# Minibinder design against the MJ1316 RNA cyclic group end recognition domain

The target is a bacterial MJ1316 RNA cyclic group end recognition domain-containing protein.

Target sequence: MIPIQDLFSKIRWDKEFGKGHFEIGYEDHWEEKIIRIAFKKIVFEEGNHFSFQIKLGGEMVTIPFHRIKEVYRDGGIIWQRSR

Starting binder sequence: SEEFEEEFSEEERELLREVVERYRERYGEYAEEAVRYMYRIYKLENGDENRTAEAFMRYIEEGREDFEDVVEDVRLASQ

Modelled complex:
């Protein structure tokens, strides 16, 4: 299993690997459950290697990278924490 | 030196050294990077207040599963 940020870099910048429909599952500490969202909804902040943003309901929400628990490609899981 | 060239203030660096030493026994060489990462998140969520080693370690312990995920991420990146 590779670090999540290396996987995200690969999705963003590797033209062959990045083809496909990617989704992420992150843990929402309010509801204590995994929320799935399309990778294309992620907004990366230049120079920020510890969190990213997503737009939900007209608001920007900041999510730390370590709260990502799963990544899917075309509906198949390709990355998952072992817990 | 200019603040722009350093990520953390001298006070923050001393805090981080103290906290890293508290986790070095259990997490070894991965403690420093993992603690630094968690501190960035701690600052993001708590603003400029409660900047003591005790408060920060309490934050880490409340999210111990997340901290261990960060330690594992650090370990995998070192391979």
């Amino acid at each position: 299993m590779i670090p999540i940020q290396d996987l995200f870099s690969k999705i963003r910048w590797d033209k062959e690997f990045g083809k496909g429909h990617f989704e992420i599952g992150y843990e929402d500490h309010w509801e204590e459950k995994i929320i799935r969202i399309a990778f294309k909804k992620i907004v990366f902040e230049e120079g920020n290697h510890f969190s990213f943003q997503i737009k939900l309901g007209g608001e920007m929400v900041t999510i730390p990278f370590h709260r990502i628990k799963e990544v899917y490609r075309d509906g198949g899981i390709i990355w998952q924490r072992s817990r | 030196s200019e603040e722009f060239e350093e990520e953390f203030s001298e006070e923050e660096r001393e805090l981080l050294r103290e906290v890293v030493e508290r986790y070095r026994e259990r997490y070894g060489e991965y403690a420093e990077e993992a603690v630094r990462y968690m501190y960035r998140i701690y600052k993001l969520e708590n603003g400029d207040e409660n900047r003591t080693a005790e408060a920060f370690m309490r934050y880490i312990e409340e999210g111990r599963e997340d901290f261990e995920d960060v330690v594992e991420d650090v370990r995998l990146a070192s391979q």

All structures and binding effects here are computed, and would need confirming by experiment.

## Round 1: Y37R+V70A

With Y37R+V70A, the modelled complex seems more tightly bound. In binder helix 3, Y37 hydrogen-bonds to the target backbone at F50, F65 and H66, whereas R37 only rests against F50. In helix 5, A70 keeps the contact with target H66, which now also meets binder D73 and hydrogen-bonds to D66. Smaller or more flexible side chains may let helix 5 settle around this histidine. The variant becomes the parent sequence.

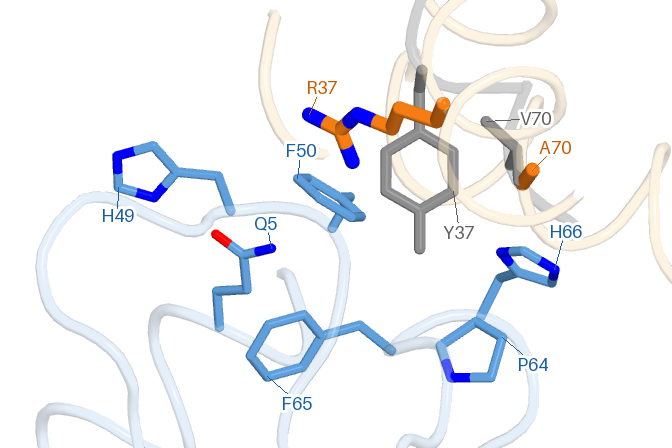
Y37R+V70A near target F50, F65 and H66, with old side chains gray, new ones orange and target residues blue. Dashes in these pictures mark polar contacts in a single prediction; only those that persist from model to model count as bonds in the text.

## Round 2: R40K+E65L

Checked in silico, R40K+E65L looks like a major downgrade, with no reliable binding pose. In the parent, binder R40 lies against target F50 and E65 forms a salt bridge with target R83. Leucine cannot pair with that charge, and lysine lacks arginine's flat end for covering a ring; either could matter. The parent sequence stays.

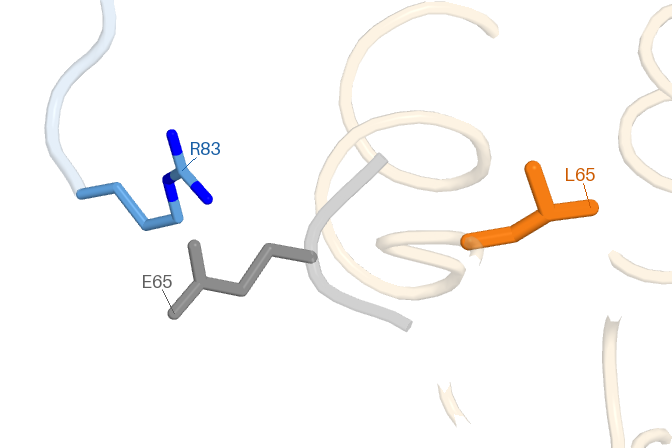
E65L beside target R83, overlaid on the parent's pose.

## Round 3: R40F+D69N+A77E

With R40F+D69N+A77E introduced, predicted affinity holds about steady. Binder F40 keeps the contact with target F50, and E77 reaches target P3, which alanine only grazes. N69 trades salt bridges to target K69, R81 and R83 for packing and a backbone hydrogen bond at H66. Gains and losses may cancel, and the mutations are not kept.

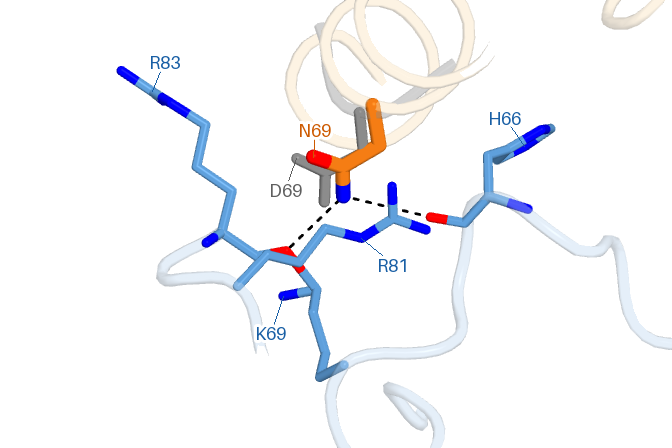
D69N among target H66, K69, R81 and R83.

## Round 4: D73E+A77N

With D73E+A77N, the complex is predicted to be far more loosely bound, and its pose becomes uncertain. Binder D73 touches target H66 and pairs with R81. Glutamate keeps the charge but may be too long for that spot, although asparagine at 77, near target P3, could also be responsible. Both are discarded.

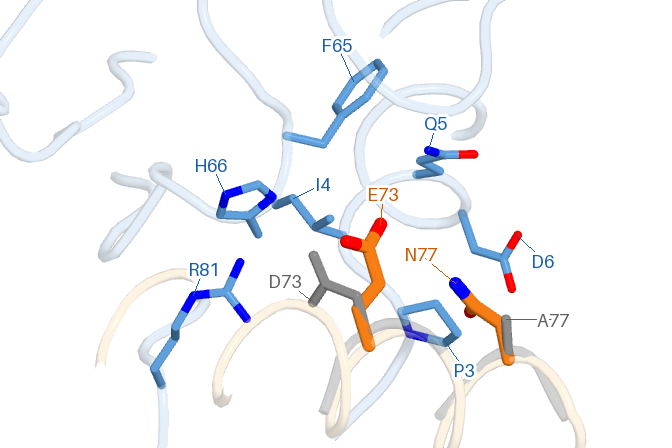
D73E+A77N near target P3, Q5, H66 and R81, overlaid on the parent's pose.

## Round 5: Y59Q+D66S+E72A

Y59Q+D66S+E72A looks like a severe downgrade in silico, leaving no dependable pose. Binder Y59 only brushes target R67, and E72 has no stable partner. D66 is the likeliest loss, since it hydrogen-bonds to target H66 and forms a salt bridge with R67 that neutral serine cannot replace. The parent sequence is unchanged.

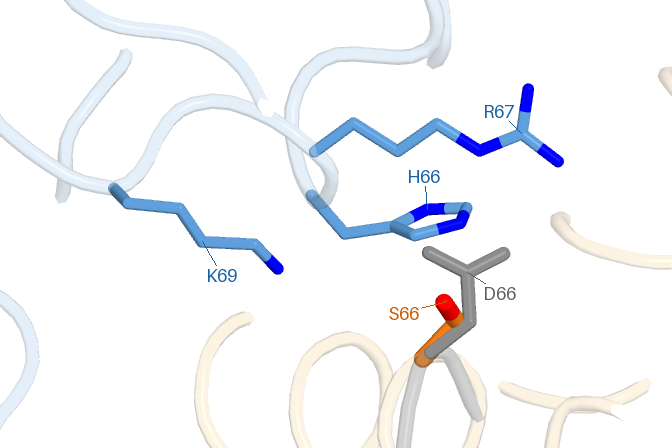
D66S beside target H66, R67 and K69, overlaid on the parent's pose.

## Round 6: R40F+I41V

With R40F+I41V introduced, computed affinity rises. Binder F40 covers target S51 as well as F50, while the shorter V41 leaves F50 but stays on P64. Binder helix 1 also joins in, with F4 against target G47 and N48, and E6 against F50. An aromatic ring at 40 with a smaller neighbour may fit this loop better, though neither mutation is tested alone. This is the new parent sequence.

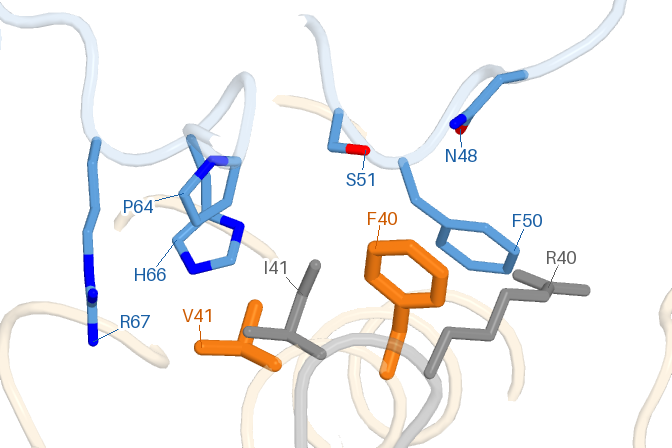
R40F+I41V near target N48, F50, S51 and P64.

## Round 7: F4D+D69N

With F4D+D69N, the modelled complex seems much more loosely bound. Binder D4 loses the contacts that phenylalanine makes with target G47 and N48, and E6 leaves F50. N69 again exchanges its salt bridges for a hydrogen bond to the target H66 backbone. That exchange comes with no net loss in round 3, so suspicion falls on removing the ring at 4. Neither mutation is kept.

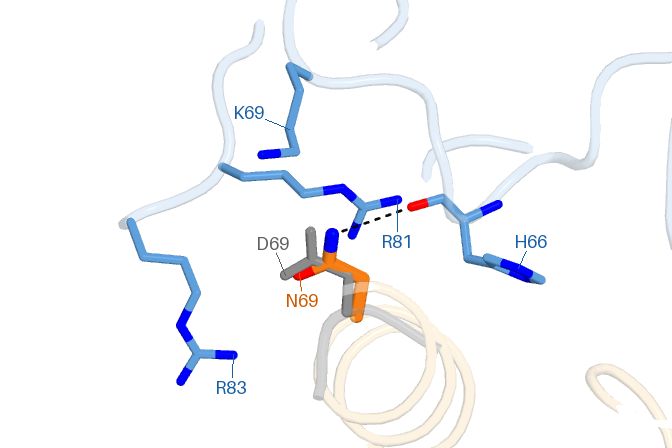
D69N with target H66, K69, R81 and R83.

## Round 8: E33S+L44F+E45I

In silico, E33S+L44F+E45I looks like a large downgrade, with no well-defined pose. Binder E33 hardly reaches target F50, but L44 sits on T62, and E45 touches H29 and pairs with R67. Isoleucine removes that charge pair, and phenylalanine may crowd target T62. The parent sequence stands.

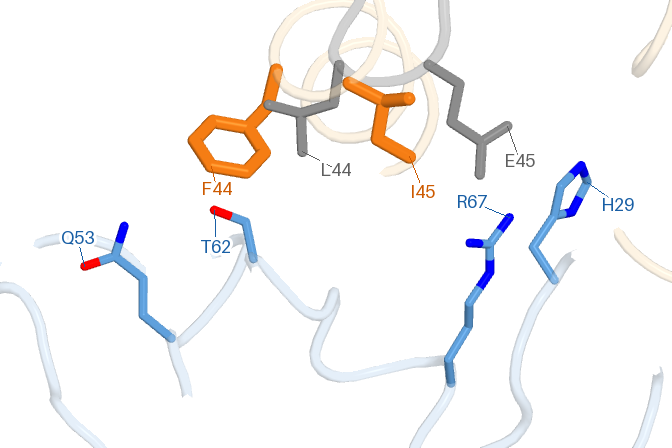
L44F+E45I near target H29, T62 and R67, overlaid on the parent's pose.

## Round 9: F40Y+G63Y+D69N

With F40Y+G63Y+D69N introduced, predicted affinity goes up. Binder Y40 stays on target F50 but leaves S51. In a binder loop, Y63 places a ring against target H29, where glycine offers no contact, and D66 now hydrogen-bonds to H29 instead of H66. N69 again swaps its salt bridges for the target H66 backbone, while binder E65 takes over the pairing with K69. The added surface at H29 plausibly helps, but the credit cannot be divided. All three enter the parent sequence.

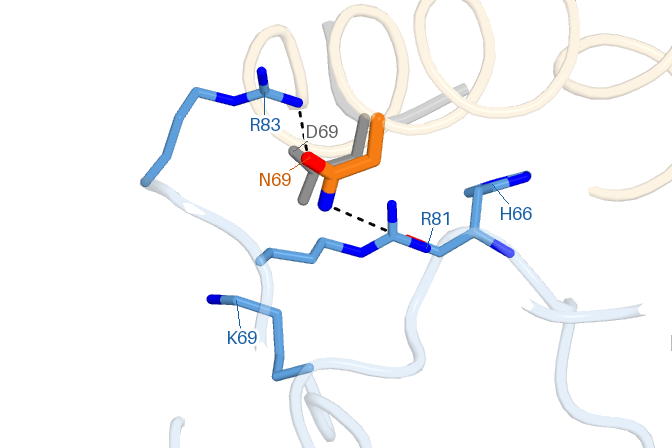
D69N next to target H66, K69, R81 and R83.

## Round 10: R37Y+Y40R

With R37Y+Y40R, the predicted complex seems far more loosely bound and has no trustworthy pose. Both binder positions touch target F50 in the parent. These mutations restore the starting residues, which suggests that the interface has come to depend on the newer arrangement around that ring. The reversions are dropped.

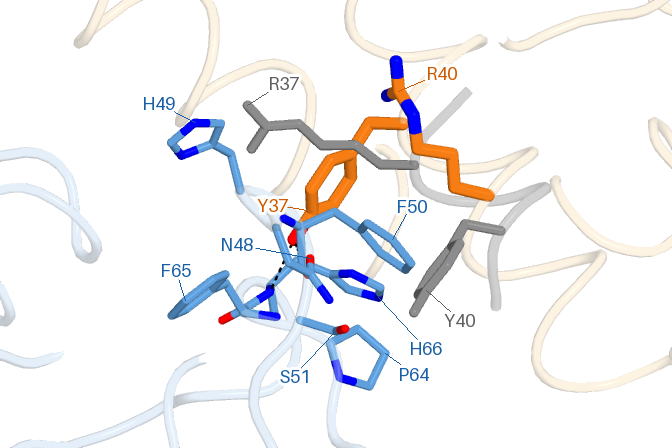
R37Y+Y40R near target F50, S51, F65 and H66.

## Round 11: R36N+R37H+E45D

Checked in silico, R36N+R37H+E45D looks like a steep downgrade. Binder N36 gains a glancing contact with target F50, H37 still lies against that ring, and D45 retains the salt bridge to target R67. The contacts do not explain the drop. The parent sequence is retained.

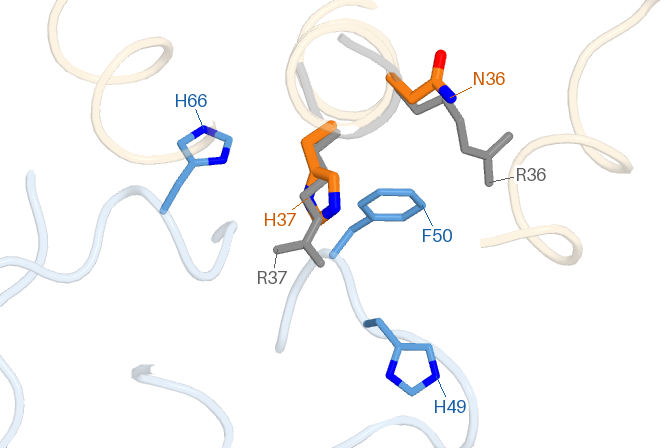
R36N+R37H near target H49, F50 and H66.

## Round 12: R36F+M38N+Y40M

With R36F+M38N+Y40M introduced, computed affinity falls. Binder position 36 has no lasting target contact before or after. N38 scarcely reaches target H66, which methionine covers, and M40 loses F50. Binder F4 also leaves target E45, G47 and N48. Thinner packing on the two target rings is a plausible cause, and the variant is set aside.

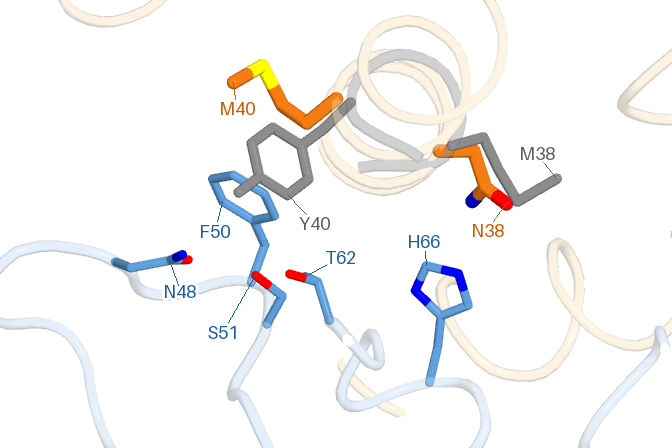
M38N+Y40M near target F50, S51 and H66.

## Round 13: E3R+E45S+D73Q

With E3R+E45S+D73Q, the modelled complex seems much more loosely bound, with no settled pose. Binder E3 has no regular partner, but E45 and D73 form salt bridges with target R67 and R81. Neutralising both while adding an arginine probably makes the binder a poor match for this basic surface. The parent sequence stays.

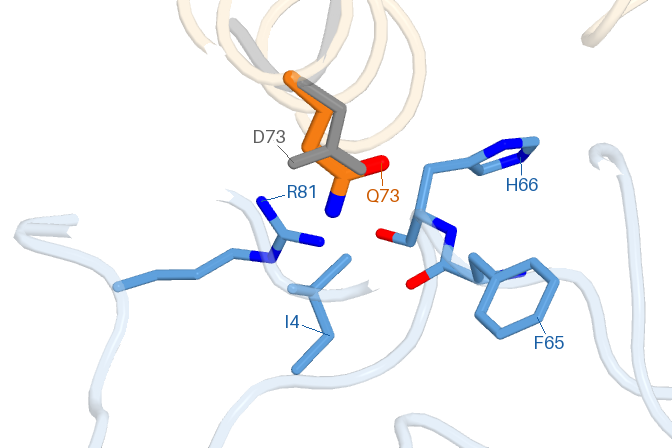
D73Q near target H66 and R81, overlaid on the parent's pose.

## Round 14: A70S+L76N

A70S+L76N looks like a major downgrade in silico. Binder S70 and N76 still touch target H66 and P3, respectively, but M38 loses H66 and D66 loses its packing against H29. Both mutations put polar groups where nonpolar side chains meet target rings, which may cost hydration without earning a hydrogen bond. Neither is carried forward.

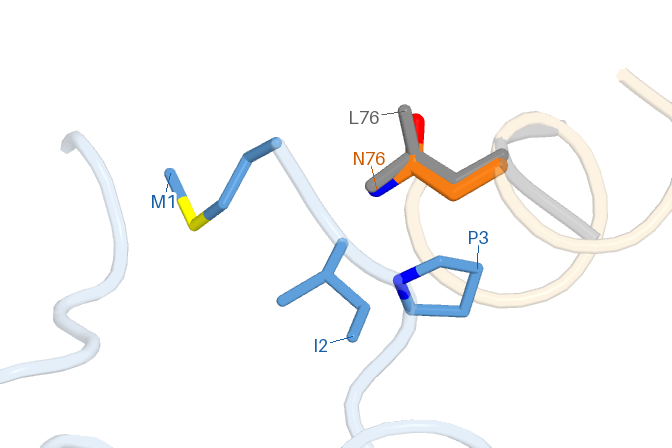
L76N beside target M1, I2 and P3.

## Round 15: A77E

With A77E introduced, predicted affinity rises. Near the end of binder helix 5, alanine only skims target P3, whereas glutamate lies against both P3 and Q5. No salt bridge appears, so the benefit probably comes from reach. The gain belongs to this single mutation, and comes even though binder F4 loses target E45, G47 and N48. A77E joins the parent sequence.

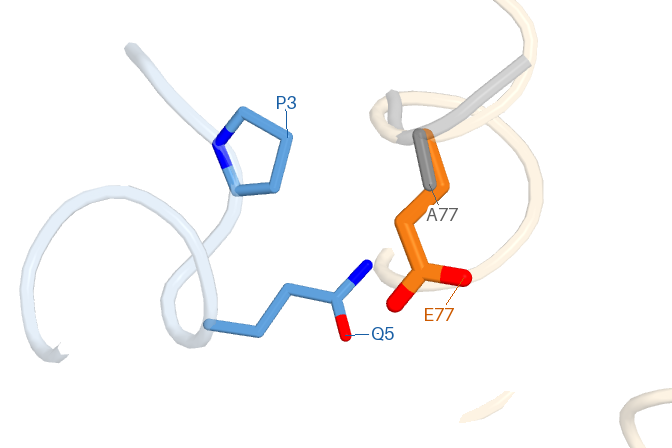
A77E beside target P3 and Q5.

## Round 16: E7D+R37M

With E7D+R37M, the computed complex seems more loosely bound. Binder position 7 stays off the interface. M37 keeps target F50 and adds H66, and Y40 gains a hydrogen bond to S51, but E77 loses Q5. Added contacts evidently need not improve a prediction, and the cause here is unclear. The parent sequence is unchanged.

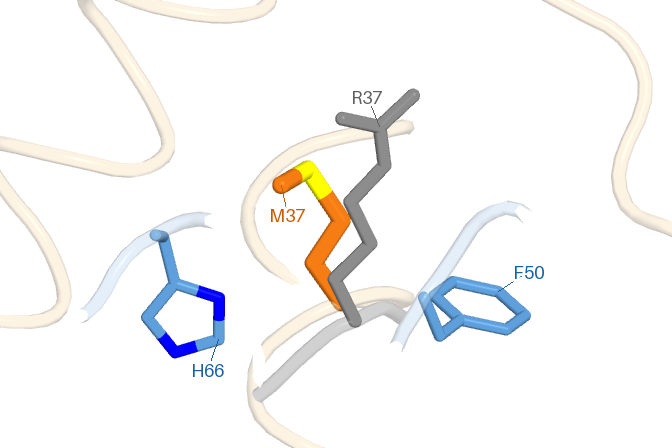
R37M near target F50 and H66.

## Round 17: Y63S+L76W

Checked in silico, Y63S+L76W looks like a downgrade. Binder S63 no longer reaches target H29, while the larger W76 covers M1 as well as P3. Binder Y59 loses its hydrogen bond to target R67, and E77 leaves Q5. New contacts from W76 and F4 apparently fail to make up for these losses. The variant is not kept.

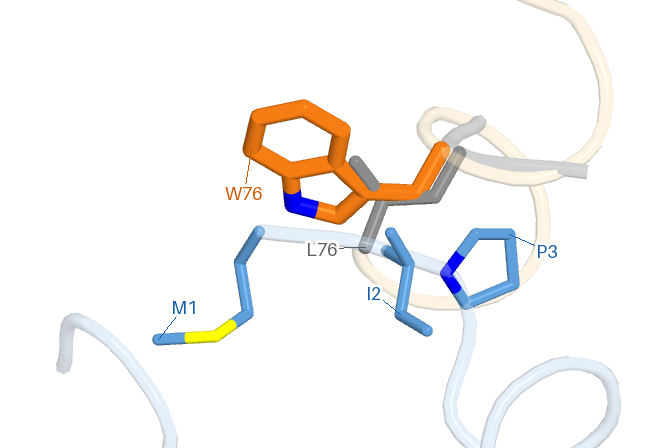
L76W beside target M1, I2 and P3.

## Round 18: E25R+Y63M

With E25R+Y63M introduced, predicted affinity declines. Binder position 25 makes no stable target contact either way, and M63 still touches target H29. Binder E72 gains a salt bridge to target R81, but Y59 again loses R67 and E77 loses Q5. Together with round 17, this suggests that tyrosine at 63 helps position its surroundings. The parent sequence stands.

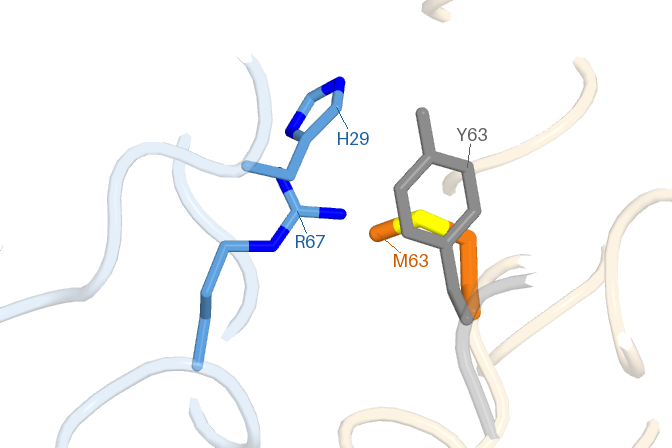
Y63M near target H29 and R67.

## Round 19: L44K+D66W

With L44K+D66W, the modelled complex seems far more loosely bound, and no credible pose emerges. Binder D66 sits against target H29 and H66, hydrogen-bonding to H29 and pairing with R67. Bulky, neutral tryptophan is unlikely to fill that role, and K44 puts a positive charge where leucine meets target T62. Both mutations are discarded.

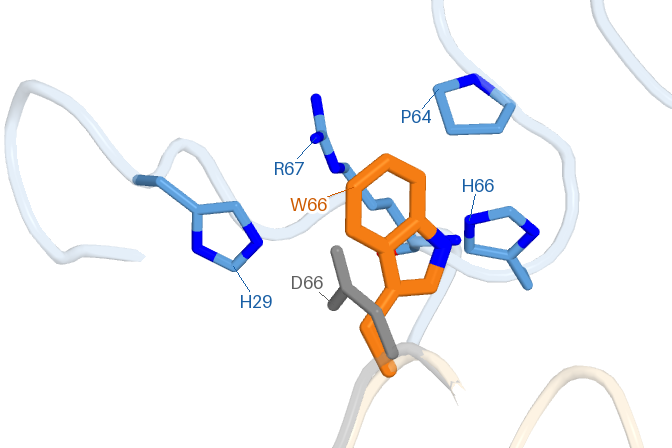
D66W among target H29, P64, H66 and R67, overlaid on the parent's pose.

## Best design

The best design comes from round 15 and differs from the start by Y37R+R40Y+I41V+G63Y+D69N+V70A+A77E. It is predicted to bind far better than the starting binder, with a confidently modelled interface.

Final binder sequence: SEEFEEEFSEEERELLREVVERYRERYGEYAEEAVRRMYYVYKLENGDENRTAEAFMRYIEEYREDFENAVEDVRLESQ

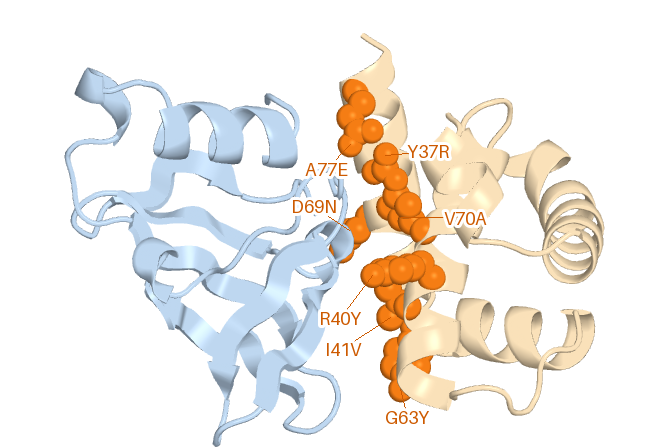
The final complex, with the target pale blue, the binder pale orange and side chains that differ from the start as orange spheres.

## What the target wants

The predictions favor a binder that packs around the target's rings and meets its basic residues with acids. Most mutations are tested in groups, so single-position preferences are largely inferred.

Target F50 is best covered by binder F4, R37 and an aromatic residue at 40, with the aliphatic V41 and L44 alongside on target P64 and T62. Target H66 suits nonpolar M38, small A70 and the backbone hydrogen bond from N69. Target H29 favors tyrosine at binder position 63, while target P3 and Q5 favor L76 and the reach of E77.

Binder E45 and D66 pair with target R67, which also hydrogen-bonds to Y59. Binder E65 pairs with target K69, and D73 with R81. Every variant altering one of these four acids fares far worse in the predictions, even those that keep the charge, whereas the acid at 69 is dispensable.

The predictions argue against neutralising or resizing those four acids, removing the rings at binder positions 4, 40 and 63, replacing R37, and putting polar side chains at 38, 44, 70 or 76.